Q: The target is the STY4528 family pathogenicity island replication protein from Enterobacteriaceae.

Target sequence: MKSDDRLLFLGNPQQSVPKRLLLARNLSPRDKFAWQLLRLHARDDGSGVFPSYNDLQGWLSDQPEGEKASRSTVSNALMMLRITRWLSLCQRLRDEQSGRITGNLYALHDAPLTHADACRMDSEYLALLTACSRHRNRRIRNIAIGLLLTLQQPVDSGRTCTESPLKTAPGLNRGLSKNARVFN

Starting minibinder: MTKKELILYTALFLLYKYYEAKGKPITRDELIEIAAKRFKISYKKAEKLAIKAYKKYGLPDDFLN

Modelled complex:
């Protein structure tokens, strides 16, 4: 399936790979390479096209000239970029005449957004993070739990360490509804 | 909003945050000029969308004036 998803990059155009990305201890080398693949396709004017899963499966494979990576491998890498705030789902793009979602707008960052900015960009970020804290993949689960814990330490549970988007109540059921659509 | 307007709307917030993170404040007019050029729209249209984006994302009122 060909994605109609768009990909923005508005960070430093002269920096091919951020040093902070390469040295990050909360991302695997595959996650970091996924960032670089997205950077290759991102544009600063809205014309960038998010690569298809099929292309990403090929590029993220550990098997030279061999089998493609699984869809789960791609999905997990993209999920890691989203929960660590290197990638944001910013908008659902709708056809005004039909009302159907025609694609998503993503933004790639050259440094992780703050939690507050991630929530401003993506109203579903807290739901995504909560769903990932119960993810079957241990790496995703553990990182998501750690991120949730840092949100709650300076304030009481449900308090506004992330201001205006905090109307998503702690009773989120997004993991059950499969609303976290980083993949196609 | 149209797809193009939603993309510009999002980009304006990200551009503001990019310059904020660099410690290099950008003026309102400069930001709108950059966006108008990149998305090939008039200054007036970019200005209207910037005002909407700043109100939605909770940016300071003094930037809007």
């Amino acid at each position: 399936m060909k994605s109609d998803d768009r990909l923005l990059f508005l960070g430093n155009p002269q920096q091919s790979v951020p040093k902070r990305l390469l040295l990050a201890r909360n991302l695997s080398p595959r996650d970091k390479f996924a960032w670089q693949l997205l950077r290759l396709h991102a544009r600063d004017d809205g014309s960038g096209v998010f690569p298809s899963y099929n292309d990403l499966q090929g590029w993220l494979s550990d098997q030279p000239e061999g089998e493609k990576a699984s869809r789960s491998t791609v999905s997990n890498a993209l999920m890691m970029l989203r929960i660590t705030r290197w990638l944001s789902l910013c908008q659902r793009l709708r056809d005004e005449q039909s009302g159907r979602i025609t694609g998503n707008l993503y933004a790639l960052h050259d440094a992780p957004l703050t939690h507050a900015d991630a929530c401003r960009m993506d109203s579903e970020y807290l739901a995504l993070l909560t769903a990932c804290s119960r993810h079957r993949n241990r790496r995703i689960r553990n990182i998501a739990i750690g991120l949730l814990l840092t949100l709650q330490q300076p304030v009481d549970s449900g308090r506004t360490c992330t201001e205006s988007p905090l109307k998503t109540a702690p009773g989120l059921n997004r993991g059950l509804s499969k609303n976290a659509r980083v993949f196609n | 909003m149209t797809k193009k307007e939603l993309i510009l709307y999002t980009a304006l917030f990200l551009l503001y945050k990019y310059y904020e993170a660099k410690g290099k404040p950008i003026t309102r007019d400069e930001l709108i000029e950059i966006a108008a050029k990149r998305f090939k729209i008039s200054y007036k249209k970019a200005e209207k969308l910037a005002i909407k984006a700043y109100k939605k994302y909770g940016l300071p009122d003094d930037f809007l004036n």

A: Every structure and outcome here is a computational prediction, not a measurement.

Q: What does T2N/Y57N do? Binder Thr2 grazes target Glu96, while binder Tyr57 rests on target Arg120 and makes a backbone hydrogen bond to it.

A: Predicted binding is about the same, so the starting design remains the current lead. Asn2 hydrogen-bonds to target Glu96, while Asn57 loses touch with the target. The gain and loss may cancel.

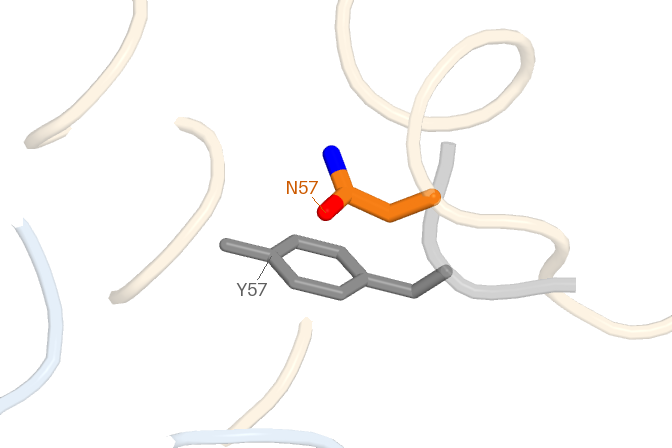
Y57N, with the old binder overlaid on the new pose, the old side chain gray and the new orange; target residues, blue in close-ups, are too distant to appear. Dashes in these pictures mark polar contacts in a single prediction; the description keeps to bonds found in a majority of the models.

Q: What about I7E/L14F? In the binder's first helix, Ile7 lies against target Gly46 and Leu105, and Leu14 against target Leu10 and Met121.

A: The pair underperforms badly in silico and is dropped. No reliable binding arrangement emerges. Burying glutamate's charge on a nonpolar surface is a plausible cause, though the bulkier phenylalanine could contribute.

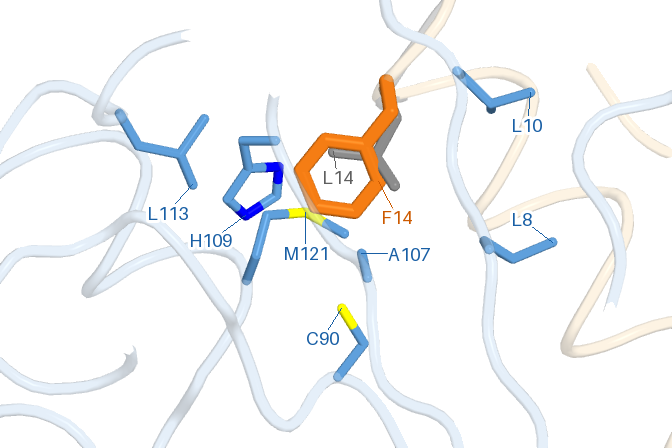
L14F among target residues including Leu8, Leu10, Cys90 and Met121.

Q: And K4R/L12I? Neither Lys4 nor Leu12, both in that helix, holds a target contact.

A: Predicted binding is much stronger, and this becomes the current lead. Neither new residue engages the target, but binder Tyr9 gains a hydrogen bond to target Gln91, and binder Thr10 and Ala11 settle against target Leu8. The helix may seat better, although neither edit can be credited alone.

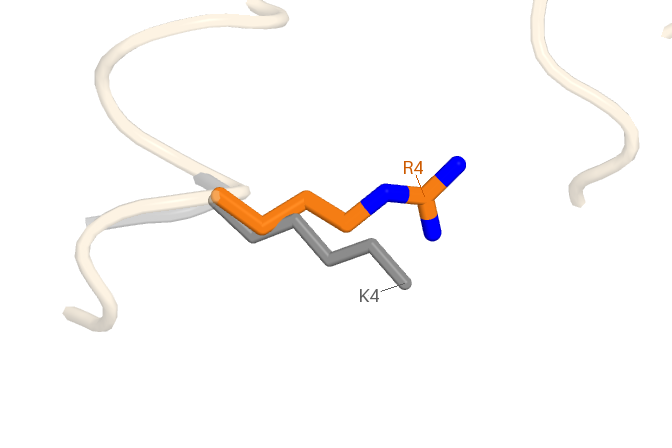
K4R, with no target residue near enough to show.

Q: How does T10V/K17R/Y57E fare? Binder Thr10 touches target Leu8, Cys90 and Leu105, and binder Tyr57 touches target Arg120 and Met121; both hydrogen-bond to target Gln91. Binder Lys17 forms a salt bridge with target Asp117.

A: It is computed to be highly unfavorable and is discarded. Arg17 keeps the salt bridge, but the binder shifts, Glu57 disengages, and Val10 loses target Leu8 and Gln91. Binder Tyr9 also loses its hydrogen bond. Valine lacks threonine's hydroxyl, so disrupted bonding around target Gln91 may be part of the cost.

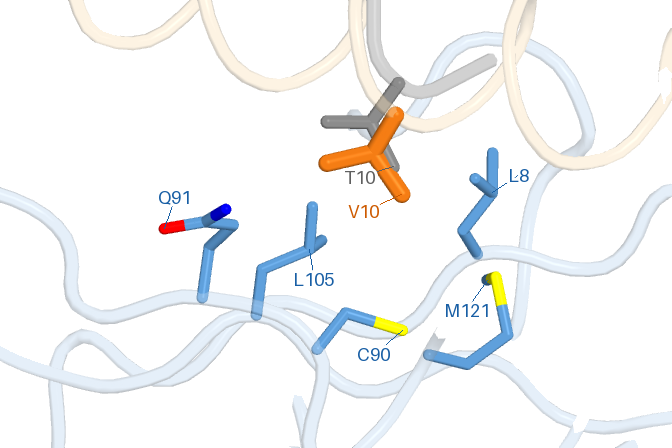
T10V beside target Leu8, Cys90, Gln91, Leu105 and Met121.

Q: What comes of L6Q/Y18R/K56S? Binder Leu6 rests on target Gln91, which binder Lys56 only brushes, and binder Tyr18 lies against target Gly11 and Asn12.

A: This outperforms the current lead in silico and replaces it. In a shifted pose, Gln6 makes a backbone hydrogen bond to target Gln91, touches Leu93 and bonds to the backbone of Arg94. Binder Arg18 bonds to the backbone of target Leu10 and forms a salt bridge with Asp110. Long polar side chains plausibly suit these exposed backbone and acidic groups, though the edits' contributions are not separated.

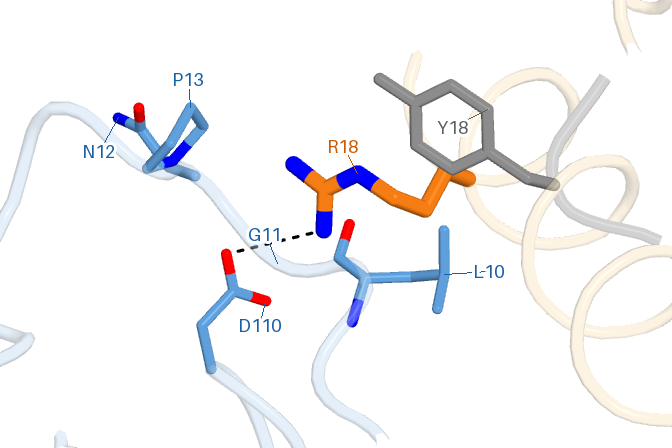
Y18R with target Leu10, Gly11, Asn12, Pro13 and Asp110.

Q: What about Y16I/Y57L/D62F? Binder Tyr57 now bonds to the backbone of target Cys90 and touches Arg120 and Met121. Binder Tyr16 and Asp62 have no stable contacts.

A: Predicted binding is far weaker, so the current lead stays. Leu57 only skims target Arg120, and Ile16 and Phe62 add no contacts. The binder moves, breaking its Tyr9 bond to target Gln91 and its Arg38 salt bridge to target Asp44. Losing tyrosine may matter in this pose, although the starting design tolerates its replacement.

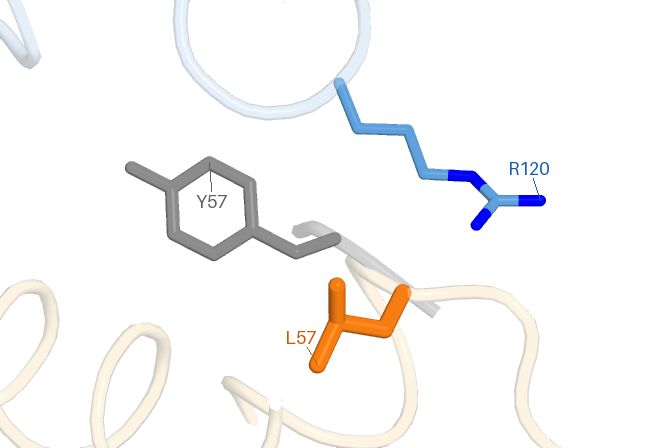
Y57L near target Arg120, with the old binder overlaid on the new pose.

Q: How about K3E/L15I? Binder Lys3 touches target Leu93 and sits near the similarly positive Arg6. Binder Leu15 has no lasting contact.

A: The computed result is neutral, and neither edit is kept. Glu3 forms a salt bridge with target Arg6 and a hydrogen bond with Thr102, while binder Ile15 reaches target Leu10. However, Glu3 approaches the target's negative Asp95 and binder Tyr57 loses contacts, possibly offsetting the gains.

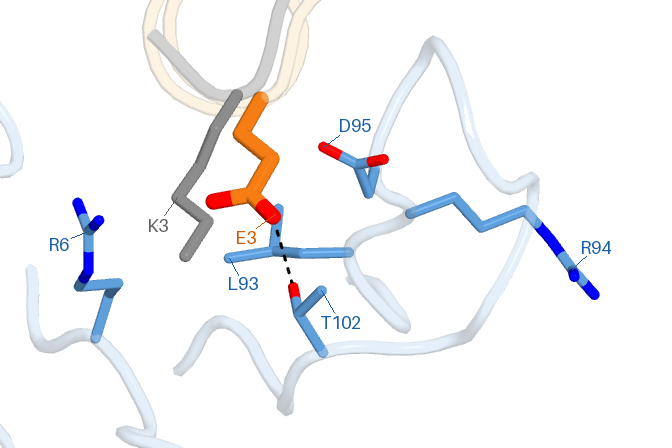
K3E with target Arg6, Leu93, Arg94, Asp95 and Thr102.

Q: And K3E/I41V, pairing that lysine edit with one at binder Ile41, a loop residue off the interface?

A: Predicted binding hardly changes. Glu3 again pairs with target Arg6 and Thr102, and Val41 stays uninvolved. Relieving the charge repulsion seems to offer little.

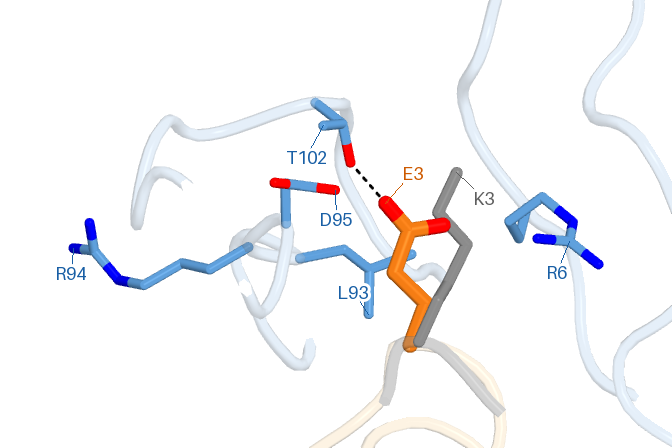
K3E beside target residues including Arg6, Leu93 and Thr102.

Q: What does K3E/A50L give? Ala50, in the binder's third helix, has no regular target partner.

A: It matches the current lead in silico. Glu3 bonds to target Thr102 without the salt bridge, and Leu50 gains no partner, suggesting only a minor exchange of contacts.

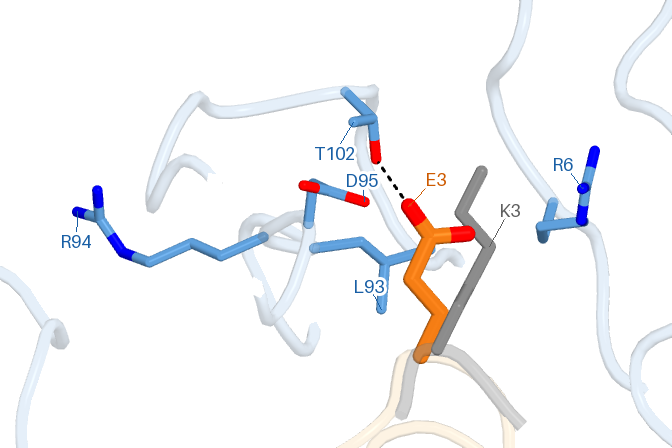
K3E amid target Arg6, Leu93, Arg94, Asp95 and Thr102.

Q: And K3E/K22E? Lys22, in the binder's first helix, also lacks a target partner.

A: Again, predicted binding is level. Glu3 holds only target Thr102, and Glu22 stays free. The varying contacts of Glu3 suggest a loosely held site.

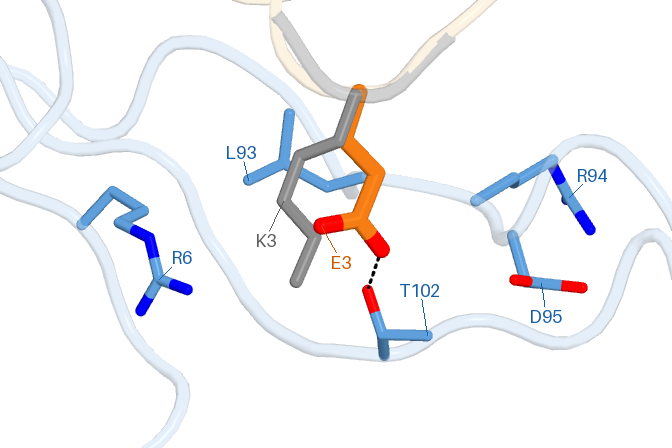
K3E near target residues including Arg6, Asp95 and Thr102.

Q: What happens with A11I/L14I/R18A? Binder Ala11 touches target Leu8, binder Leu14 touches target Leu10 and Met121, and binder Arg18 engages target Leu10, Gly11 and Asp110.

A: The combination is computed to be strongly unfavorable and is set aside. Ile11 and Ile14 both reach target Leu105, but Ala18 disengages, and binder Gln6, Ile7 and Thr10 each lose contact with a target partner. Extra bulk at position 11 may displace the helix, perhaps compounded by the missing arginine.

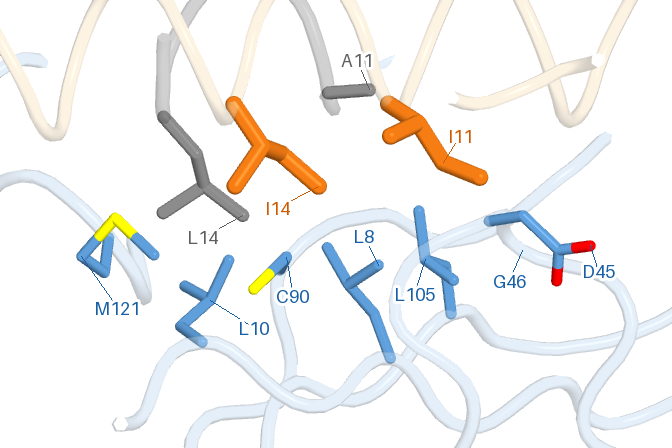
L14I and A11I among target residues including Leu8, Leu10, Leu105 and Met121.

Q: What about Y9F/F39H/G58I? Binder Tyr9 hydrogen-bonds to target Gln91, while binder Phe39 and Gly58 graze target Asp44 and Arg120, respectively.

A: It underperforms by a wide margin in silico and is not kept. Phe9, lacking the hydroxyl, loses the bond. His39 meets target Asp45, Ile58 remains marginal, and binder Arg38 loses its salt bridge. The hydroxyl may matter, but replacing a flexible loop glycine could also hurt.

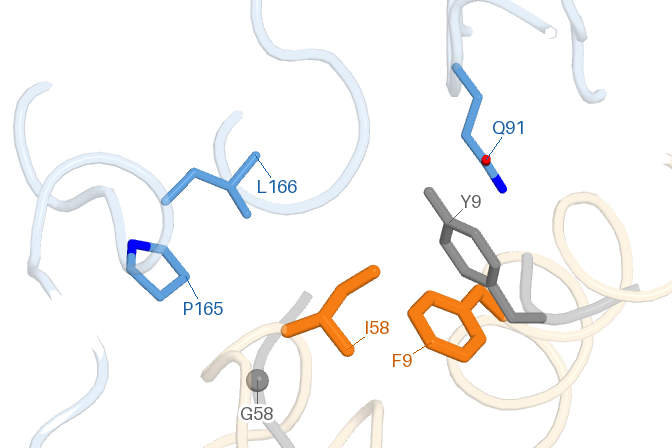
Y9F and G58I with target Gln91, Pro165 and Leu166.

Q: How does K3E/I34E/K55N do? Binder Lys3 still sits by target Arg6 and Leu93; binder Ile34 and Lys55, in the second and third helices, lack stable contacts.

A: There is no appreciable change in predicted binding, so the current lead stands. Glu3 pairs with target Arg6 and Thr102, while Glu34 and Asn55 stay unengaged. Position 3 apparently accepts either charge.

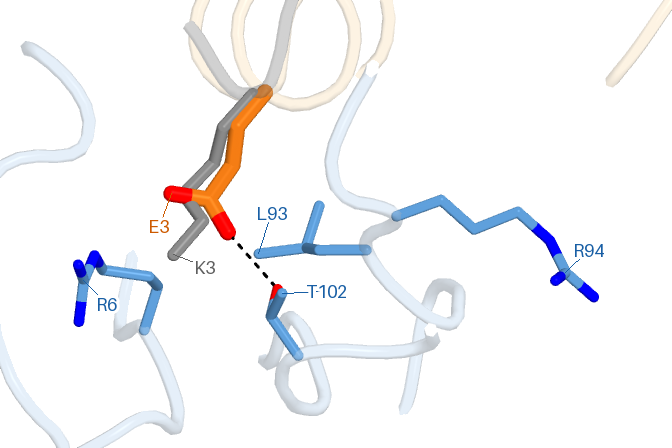
K3E with target Arg6, Leu93, Arg94 and Thr102.

Q: And Y16V/Y54I? Neither binder tyrosine consistently touches the target.

A: This round is computed to be neutral and is not carried forward. The pose shifts, but neither replacement engages the target, which may explain the tolerance.

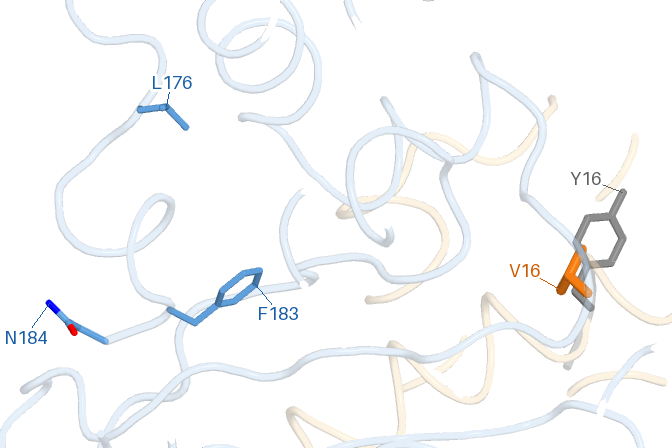
Y16V with target Leu176, Phe183 and Asn184.

Q: What does E20Q/D62S do? Binder Glu20 lies near the likewise negative target Asp117, and binder Asp62 is an unengaged loop residue.

A: Predicted binding stays similar, leaving the current lead in place. Gln20 removes the like-charge pairing and binder Leu59 meets target Arg120, but binder Tyr57 loses its bond to target Cys90. These changes may balance.

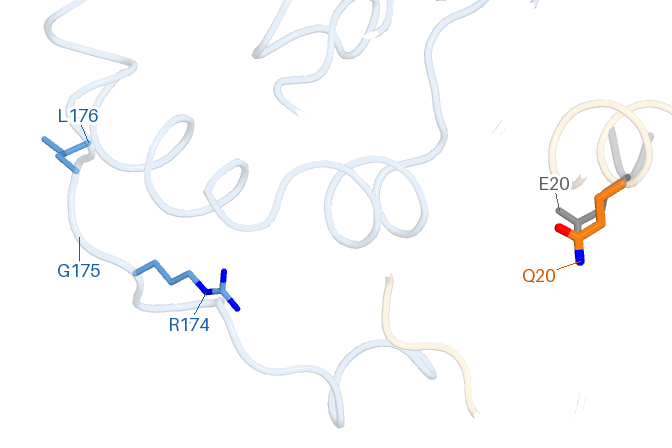
E20Q with target Arg174, Gly175 and Leu176.

Q: What about F13H/L14I/R18V? Binder Phe13 and Leu14 rest on target Met121. Binder Leu14 and Arg18 touch target Leu10, and the arginine pairs with target Asp110.

A: It performs about like the current lead in silico and is not adopted. His13 and Val18 make only glancing contacts, while Ile14 touches target Leu8, Leu10 and Met121, perhaps compensating. Tolerating both L14I and the loss of arginine here points toward A11I as the earlier problem, without isolating it.

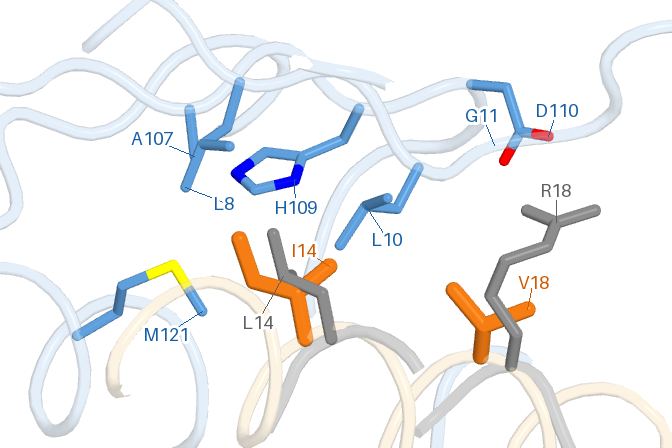
L14I and R18V near target residues including Leu8, Leu10, Asp110 and Met121.

Q: And K55Y/D61S? Neither binder Lys55 nor the loop residue Asp61 holds a target contact.

A: Predicted binding is essentially unchanged, probably because both replacements stay off the interface. Binder Tyr57 slips off target Arg120 at no evident cost. Neither edit is retained.

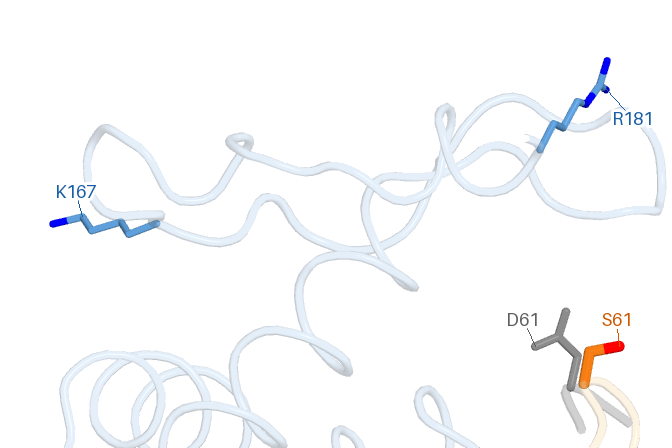
D61S with target Lys167 and Arg181.

Q: Which design comes out best overall?

A: The one carrying K4R/L12I and L6Q/Y18R/K56S. Its predicted binding is much stronger than the starting design's, and its interface is modelled with confidence.

Its sequence: MTKREQILYTAIFLLYKRYEAKGKPITRDELIEIAAKRFKISYKKAEKLAIKAYKSYGLPDDFLN

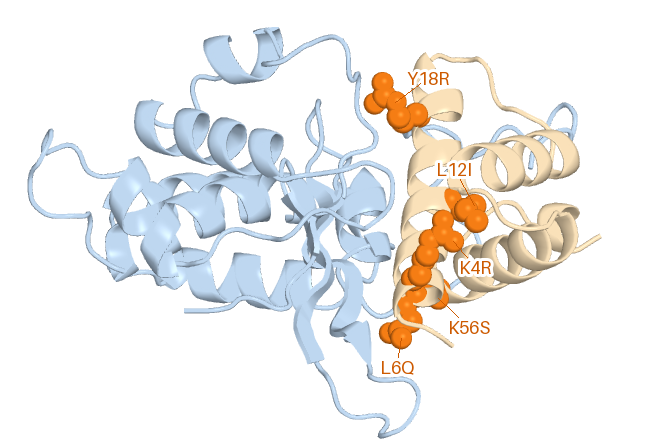
The whole final complex, with the target pale blue, the binder pale orange and side chains that differ from the start as orange spheres.

Q: What does this target want from a binder?

A: The predictions favor a first helix with a snug nonpolar face: binder Ile7, a small Ala11, and leucine or isoleucine at 14, covering target Leu8, Leu10, Leu105 and Met121. Alongside, they favor hydroxyl-bearing binder Tyr9 and Thr10 facing target Gln91. Binder Arg4 and Ile12, as a pair, seem to help indirectly.

Polar contacts surround this patch. Binder Gln6 reaches the target's backbone, and binder Lys17, Arg18 and Arg38 pair with target Asp117, Asp110 and Asp44, respectively, though the last two pairings can be lost without clear cost. Binder Tyr57 adds an aromatic ring against target Arg120 and Met121.

The predictions disfavor combinations that put charge at binder position 7, add bulk at 11, remove the hydroxyl at 9 or 10, or replace Tyr57 in the improved designs. Each warning rests on grouped edits. Reversing the charge at position 3 or neutralizing it at 20 brings no computed gain.